User: The target is a bacterial PglD N-terminal domain-containing protein, possibly just one domain of it, and the binder is a nanobody.

Target sequence: MNKINIVICGISDAAEIFYLATIESGLIVAGVVDDSMAGKKWLNFPVNEVASLKDNTKYDFIIIGDIDNCYELAKQLSDLSISDDMYQVCTGLTD

Starting nanobody: DVQLQASGGGSVQAGGSLRLSCVASQNISNMDMLGWYRQVPGSQRERVALILLSIIKYAGSVEGRFTISRDNAKNSIYLQMNNLKPEDSAVYYCRAGDEDSYWGQGTQVTVSS

Computed backbone of the complex, before any changes:
Amino acid sequence: MNKINIVICGISDAAEIFYLATIESGLIVAGVVDDSMAGKKWLNFPVNEVASLKDNTKYDFIIIGDIDNCYELAKQLSDLSISDDMYQVCTGLTD
Amino acid sequence: DVQLQASGGGSVQAGGSLRLSCVASQNISNMDMLGWYRQVPGSQRERVALILLSIIKYAGSVEGRFTISRDNAKNSIYLQMNNLKPEDSAVYYCRAGDEDSYWGQGTQVTVSS
Repeated sequence: MNKINIVICGISDAAEIFYLATIESGLIVAGVVDDSMAGKKWLNFPVNEVASLKDNTKYDFIIIGDIDNCYELAKQLSDLSISDDMYQVCTGLTD
Repeated sequence: DVQLQASGGGSVQAGGSLRLSCVASQNISNMDMLGWYRQVPGSQRERVALILLSIIKYAGSVEGRFTISRDNAKNSIYLQMNNLKPEDSAVYYCRAGDEDSYWGQGTQVTVSS
């Protein structure tokens, strides 16, 4: 029995909406990554660098929370060799 | 705890089709994550299909050939596998959950060239 772990990649106003939708759906936010906020906290989560996802594979899906930069973030994830079925480009959890 | 029972595996020739079914012991309408995974001996289990809320994703090796679906009324998750290839041969496992997730026992798919 494993927890279903969601990571939010990229912090923006949209990221908070995705976080609330995630929690309302009963899913768990297991991490938050954003290079500009790395080392700080967001919604009481410690924020890590995006590259940390290469070393931590204990998540089931990545929500891109910065819609305005979603293609750049998707490129970053692809450059880390994260499979494209692990995230959704420019369409959030709430659709 | 939710019990998942996977079925529908078997042997087919390359180019053939199979439909896998996974029946849950409880209502799956509240389960936000549904998936199919596969594993060959000596390798790690890989995800081939996912429903996460309204998002549907496939591994690149099966995209366009496999379709995941759900039937909440029958507490069932399906994987329609078309144009099967020998490299699709594996034990297939269903997974379902919300906060916690559960696994089925697996069903063998064997594709002959």

Where is the binding site?

Reply: It spans the target's N-terminal strand, the stretch from S25 to I28, D60 and F61, and residues from D84 to D95. Numbering is sequential along each chain, with no antibody scheme. All structures and binding outcomes here are computed predictions, not measurements. Each variant is compared with the parent, the best design so far.

User: The binder's D98, in CDR3, only grazes the target's I4, G26 and L27. Does D98S damage the interface?

Reply: No, predicted binding holds about level, and the parent stays. Serine grazes the same residues, suggesting that the acid contributes little.

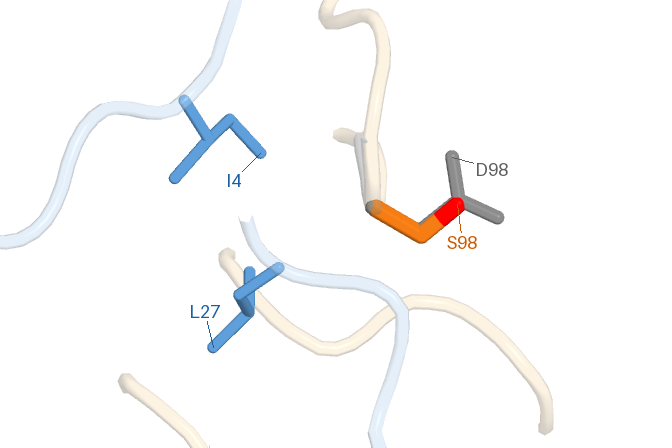
D98S near target I4 and L27, with the old side chain gray, the new one orange and target residues blue. Here and below, any dashes link polar atoms that lie close in one sampled model; only those that persist from model to model count as bonds in the text.

User: The binder's D32 in CDR1 rests against target S25, and its Y58 in CDR2 skims target D85. Does D32F with Y58L enhance affinity?

Reply: No, predicted affinity is greatly diminished. The nanobody cannot be placed reliably. Phenylalanine may crowd S25, or losing tyrosine may unsettle CDR2, but neither mutation is tested alone.

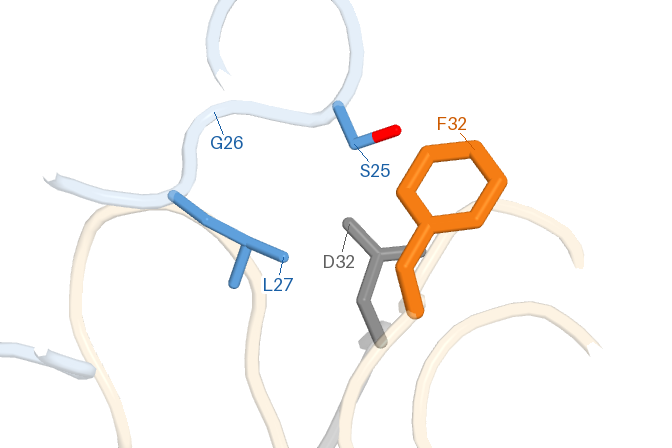
D32F beside target S25, G26 and L27.

User: In CDR3, R95 forms a salt bridge with target D60, and Y102 lies against target M1. Does binding get worse or better with R95E plus Y102K?

Reply: Much worse, the prediction says, with no dependable binding arrangement. Glutamate could repel D60, and lysine lacks tyrosine's flat ring, so either or both may be responsible.

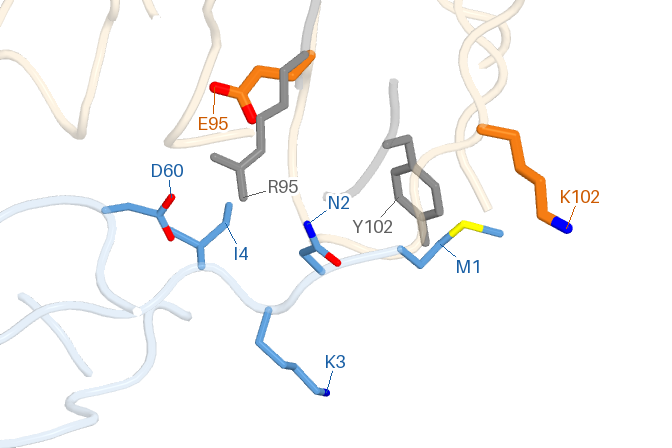
R95E and Y102K overlaid on the parent's pose, with target M1, N2, K3, I4 and D60.

User: L53 in CDR2 contacts the target's S25 and L93. Does the L53F variant hold on as well?

Reply: No, it is predicted to hold on less well. Phenylalanine keeps S25 but trades L93 for L27. Binder I55 also loses target L93, and binder E99 loses target I28, so the rigid ring may shift the surrounding interface.

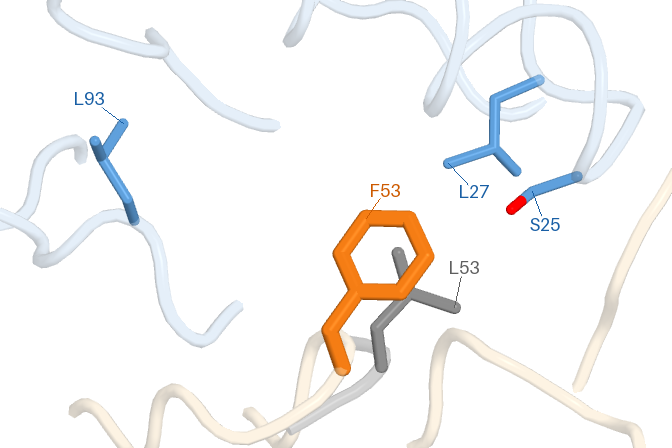
L53F among target S25, L27 and L93.

User: Does L53M, replacing that same leucine against target S25 and L93, harm the interface?

Reply: No, binding is expected to stay about the same, so the parent is kept. Methionine retains both contacts and adds target L27. A flexible chain seems to fit more easily than a ring, though the added contact brings no clear gain.

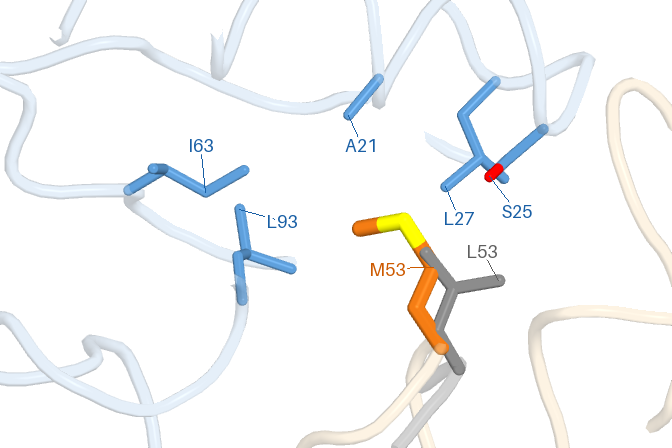
L53M with target A21, S25, L27, I63 and L93.

User: The binder's Y58 skims target D85, while its S101 in CDR3 hydrogen-bonds to the backbone of target N2 and sits against target I4. Does Y58N with S101F raise affinity?

Reply: No, computed affinity drops steeply, and the binder's position becomes uncertain. Phenylalanine may be too bulky where the two backbones pair, although Y58N could also contribute.

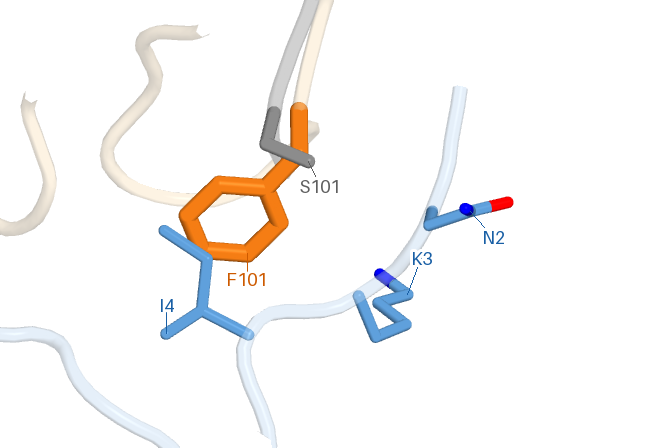
S101F overlaid on the parent's pose, with target N2, K3 and I4.

User: Is binding worse or better with Y102L alone, replacing the binder's ring against target M1?

Reply: Far worse in the prediction, with no trustworthy placement. Leucine is hydrophobic too, so tyrosine's shape or hydroxyl probably matters, either for meeting M1 or for supporting CDR3.

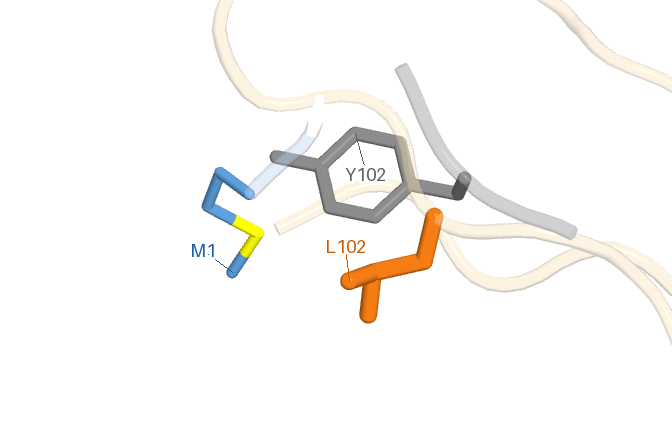
Y102L next to target M1.

User: S101R alone replaces the binder serine that meets target N2 and I4. Does this variant keep the parent's grip?

Reply: No, its modelled grip is much weaker, and no reliable complex emerges. Arginine can donate hydrogen bonds, but is probably too long to replace serine so close to the target's backbone.

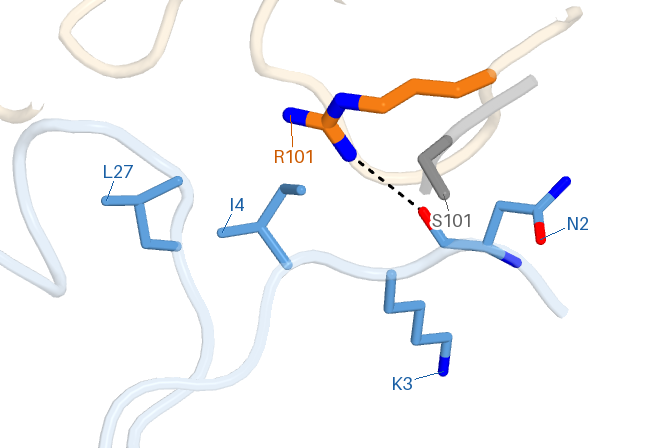
S101R with target N2, K3, I4 and L27.

User: M33 in CDR1 touches target I4 and D60, and I55 in CDR2 nestles against target F61 and L93. Does M33L with I55N damage the interface?

Reply: Yes, predicted binding suffers badly. The geometry is too uncertain to show new contacts. Polar asparagine plausibly suits that hydrophobic patch poorly, but its effect cannot be separated from that of M33L.

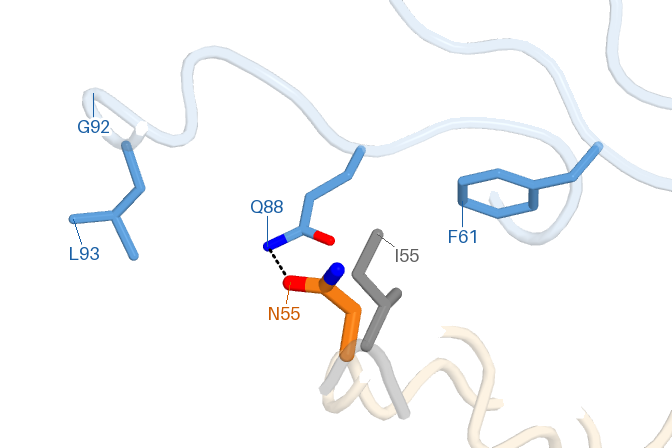
I55N near target F61, Q88, G92 and L93.

User: D100 in CDR3 lies along target K3 and forms a salt bridge with it. Does D100N enhance affinity?

Reply: No, predicted affinity is diminished. Asparagine makes only a hydrogen bond to K3, while binder L53 loses target L93 and binder E99 loses target I28. The side chain's size hardly changes, which points to the missing charge.

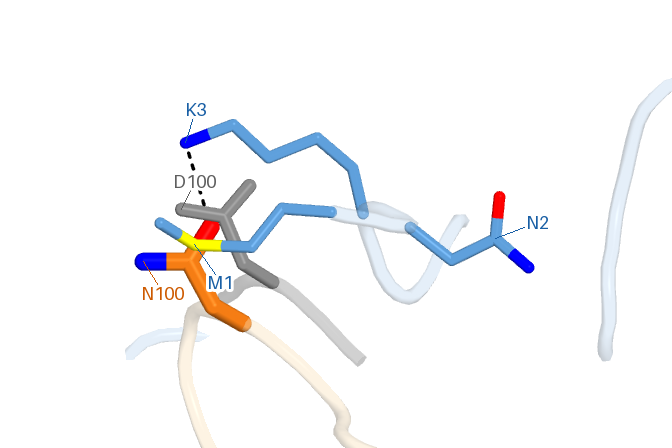
D100N beside target M1, N2 and K3.

User: Does binding get worse or better with S101L, at the binder serine against target N2 and I4?

Reply: Much worse, by prediction, and the nanobody finds no convincing position. Leucine, arginine and phenylalanine differ chemically, but all are larger than serine and lack its hydroxyl. Crowding or a lost hydrogen bond could explain all three results.

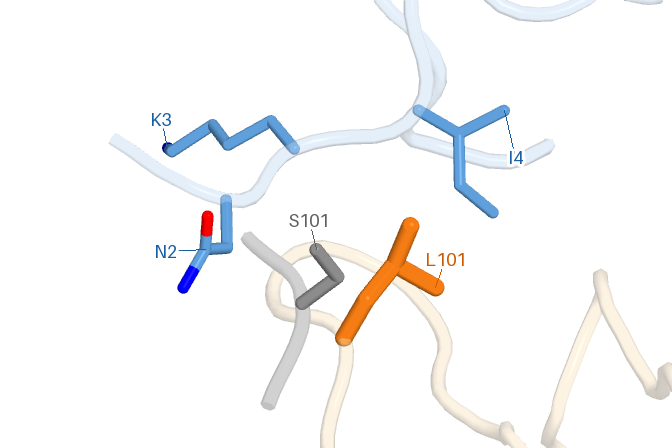
S101L beside target N2, K3 and I4.

User: The binder's D32 rests against target S25, and its S54 in CDR2 brushes target L93 and D95. With D32N and S54T, does it hold on as well as before?

Reply: Yes, it is predicted to hold on even better, and this variant becomes the parent. N32 hydrogen-bonds to the backbone of S25, plausibly because an amide can donate a hydrogen bond where aspartate cannot. T54 only brushes target L93, T94 and D95, though its branching might steady the loop. Neither mutation can be credited alone.

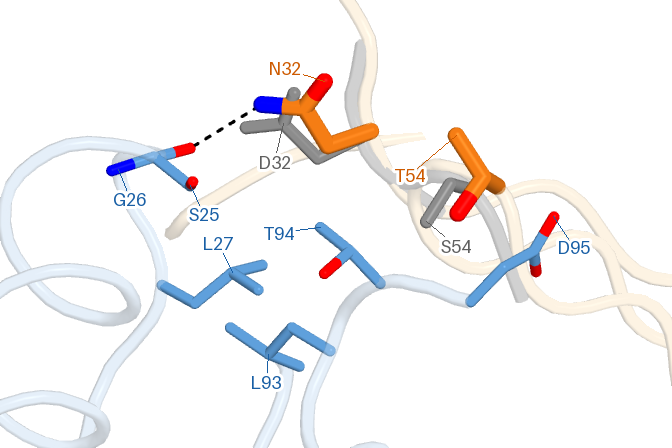
D32N and S54T with target S25, G26, L27, L93, T94 and D95.

User: G97 in CDR3 makes only glancing contact with target I4. Does G97V hurt the interface?

Reply: Yes, modelled binding suffers severely, leaving the complex poorly defined. The loop may need glycine's backbone freedom, or there may be no room for valine.

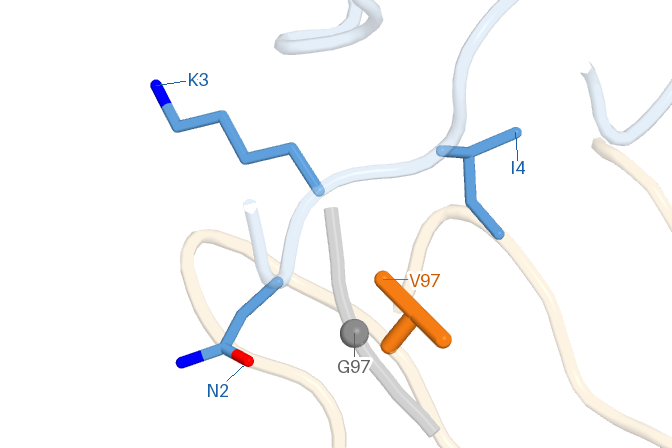
G97V near target N2, K3 and I4.

User: Does I55V, shortening the binder side chain against target F61 and L93, enhance affinity over the parent?

Reply: Yes, predicted affinity is enhanced, and the mutation is carried forward. Valine keeps both contacts and adds target Q88. Binder L53 now reaches target L27, and binder T54 forms a backbone-to-backbone hydrogen bond with target L93. Removing one carbon probably lets CDR2 settle closer while staying hydrophobic.

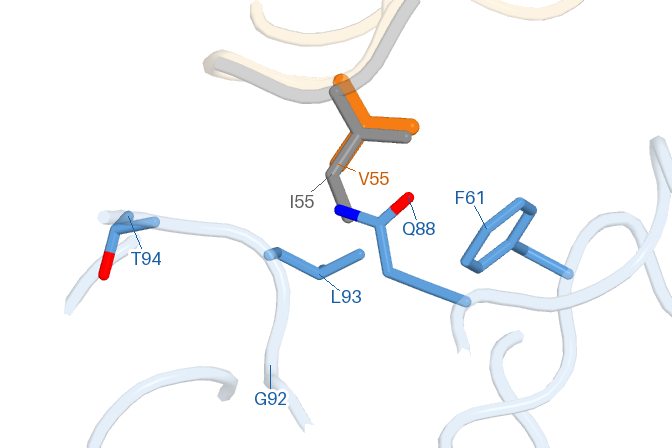
I55V among target F61, Q88, G92, L93 and T94.

User: E99 in CDR3 forms a salt bridge with target K3, pairs backbones with target I4 and touches target I28. Is binding worse or better with E99L?

Reply: It is expected to be far worse. Leucine preserves the I4 and I28 contacts, but the salt bridge goes, as does the backbone bond between binder T54 and target L93. The negative charge appears important here too.

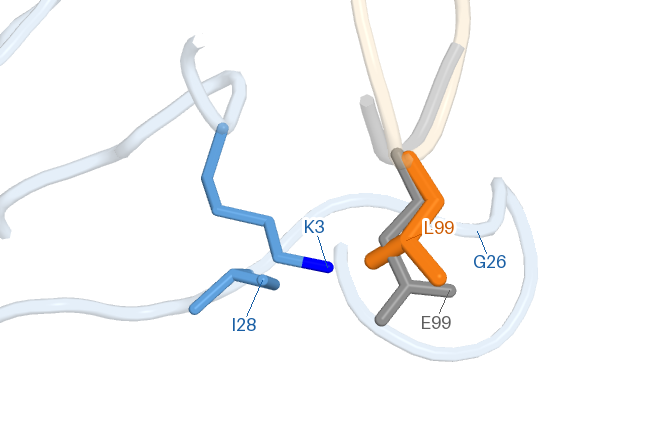
E99L with target K3, G26 and I28.

User: In the current parent, D98 still just grazes target I4, G26 and L27. Does the D98S variant of this parent hold on as well?

Reply: Yes, and even better according to the prediction, so it becomes the parent. Serine grazes the same residues, so its contacts do not explain the gain. The mutation was about neutral earlier, suggesting that its effect may depend on the rest of the sequence.

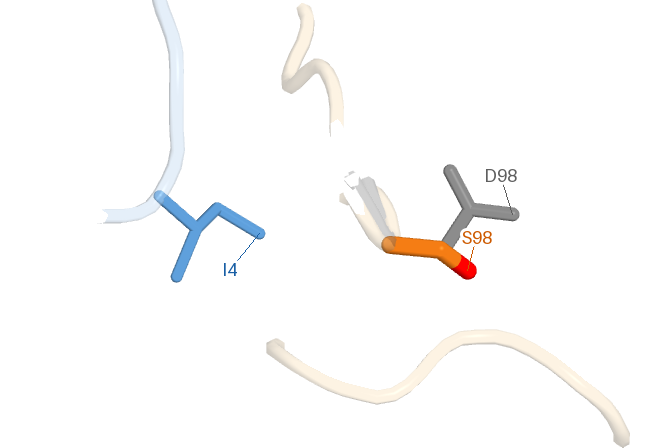
D98S beside target I4.

User: Which design is best overall?

Reply: The one carrying D32N, S54T, I55V and D98S. It is predicted to bind far better than the starting nanobody, with a confidently modelled interface.

Its sequence: DVQLQASGGGSVQAGGSLRLSCVASQNISNMNMLGWYRQVPGSQRERVALILLTVIKYAGSVEGRFTISRDNAKNSIYLQMNNLKPEDSAVYYCRAGSEDSYWGQGTQVTVSS

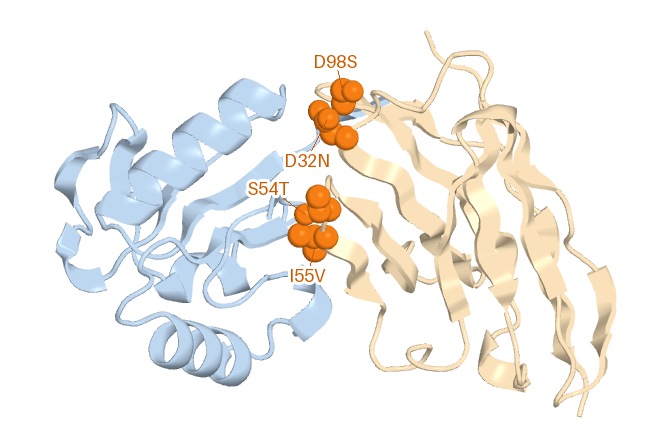
The whole final complex, with the target pale blue, the binder pale orange and side chains that differ from the start as orange spheres.

User: What does this target want from a binder?

Reply: The predictions favor a CDR3 that pairs its backbone with target N2 and I4, with acids at binder positions 99 and 100 facing target K3. That loop does best with glycine at 97, a small serine at 101 and tyrosine at 102, and serine at 98 helps in the improved sequence. The binder's R95 and framework R47 form salt bridges with target D60 and D85 respectively, though neither is tested alone.

They also favor moderately sized hydrophobic side chains in CDR2, where L50, L52, L53 and V55 cover the target's L27, F61 and L93. In the binder, valine beats isoleucine at 55, methionine is tolerated at 53, and N32 and T54 are favored as a pair, both hydrogen-bonding to the target's backbone in the final design.

The changes to avoid, on these predictions, are neutralizing binder positions 99 or 100, adding bulk at 97 or 101, putting phenylalanine at 53, and giving up the tyrosine at 102.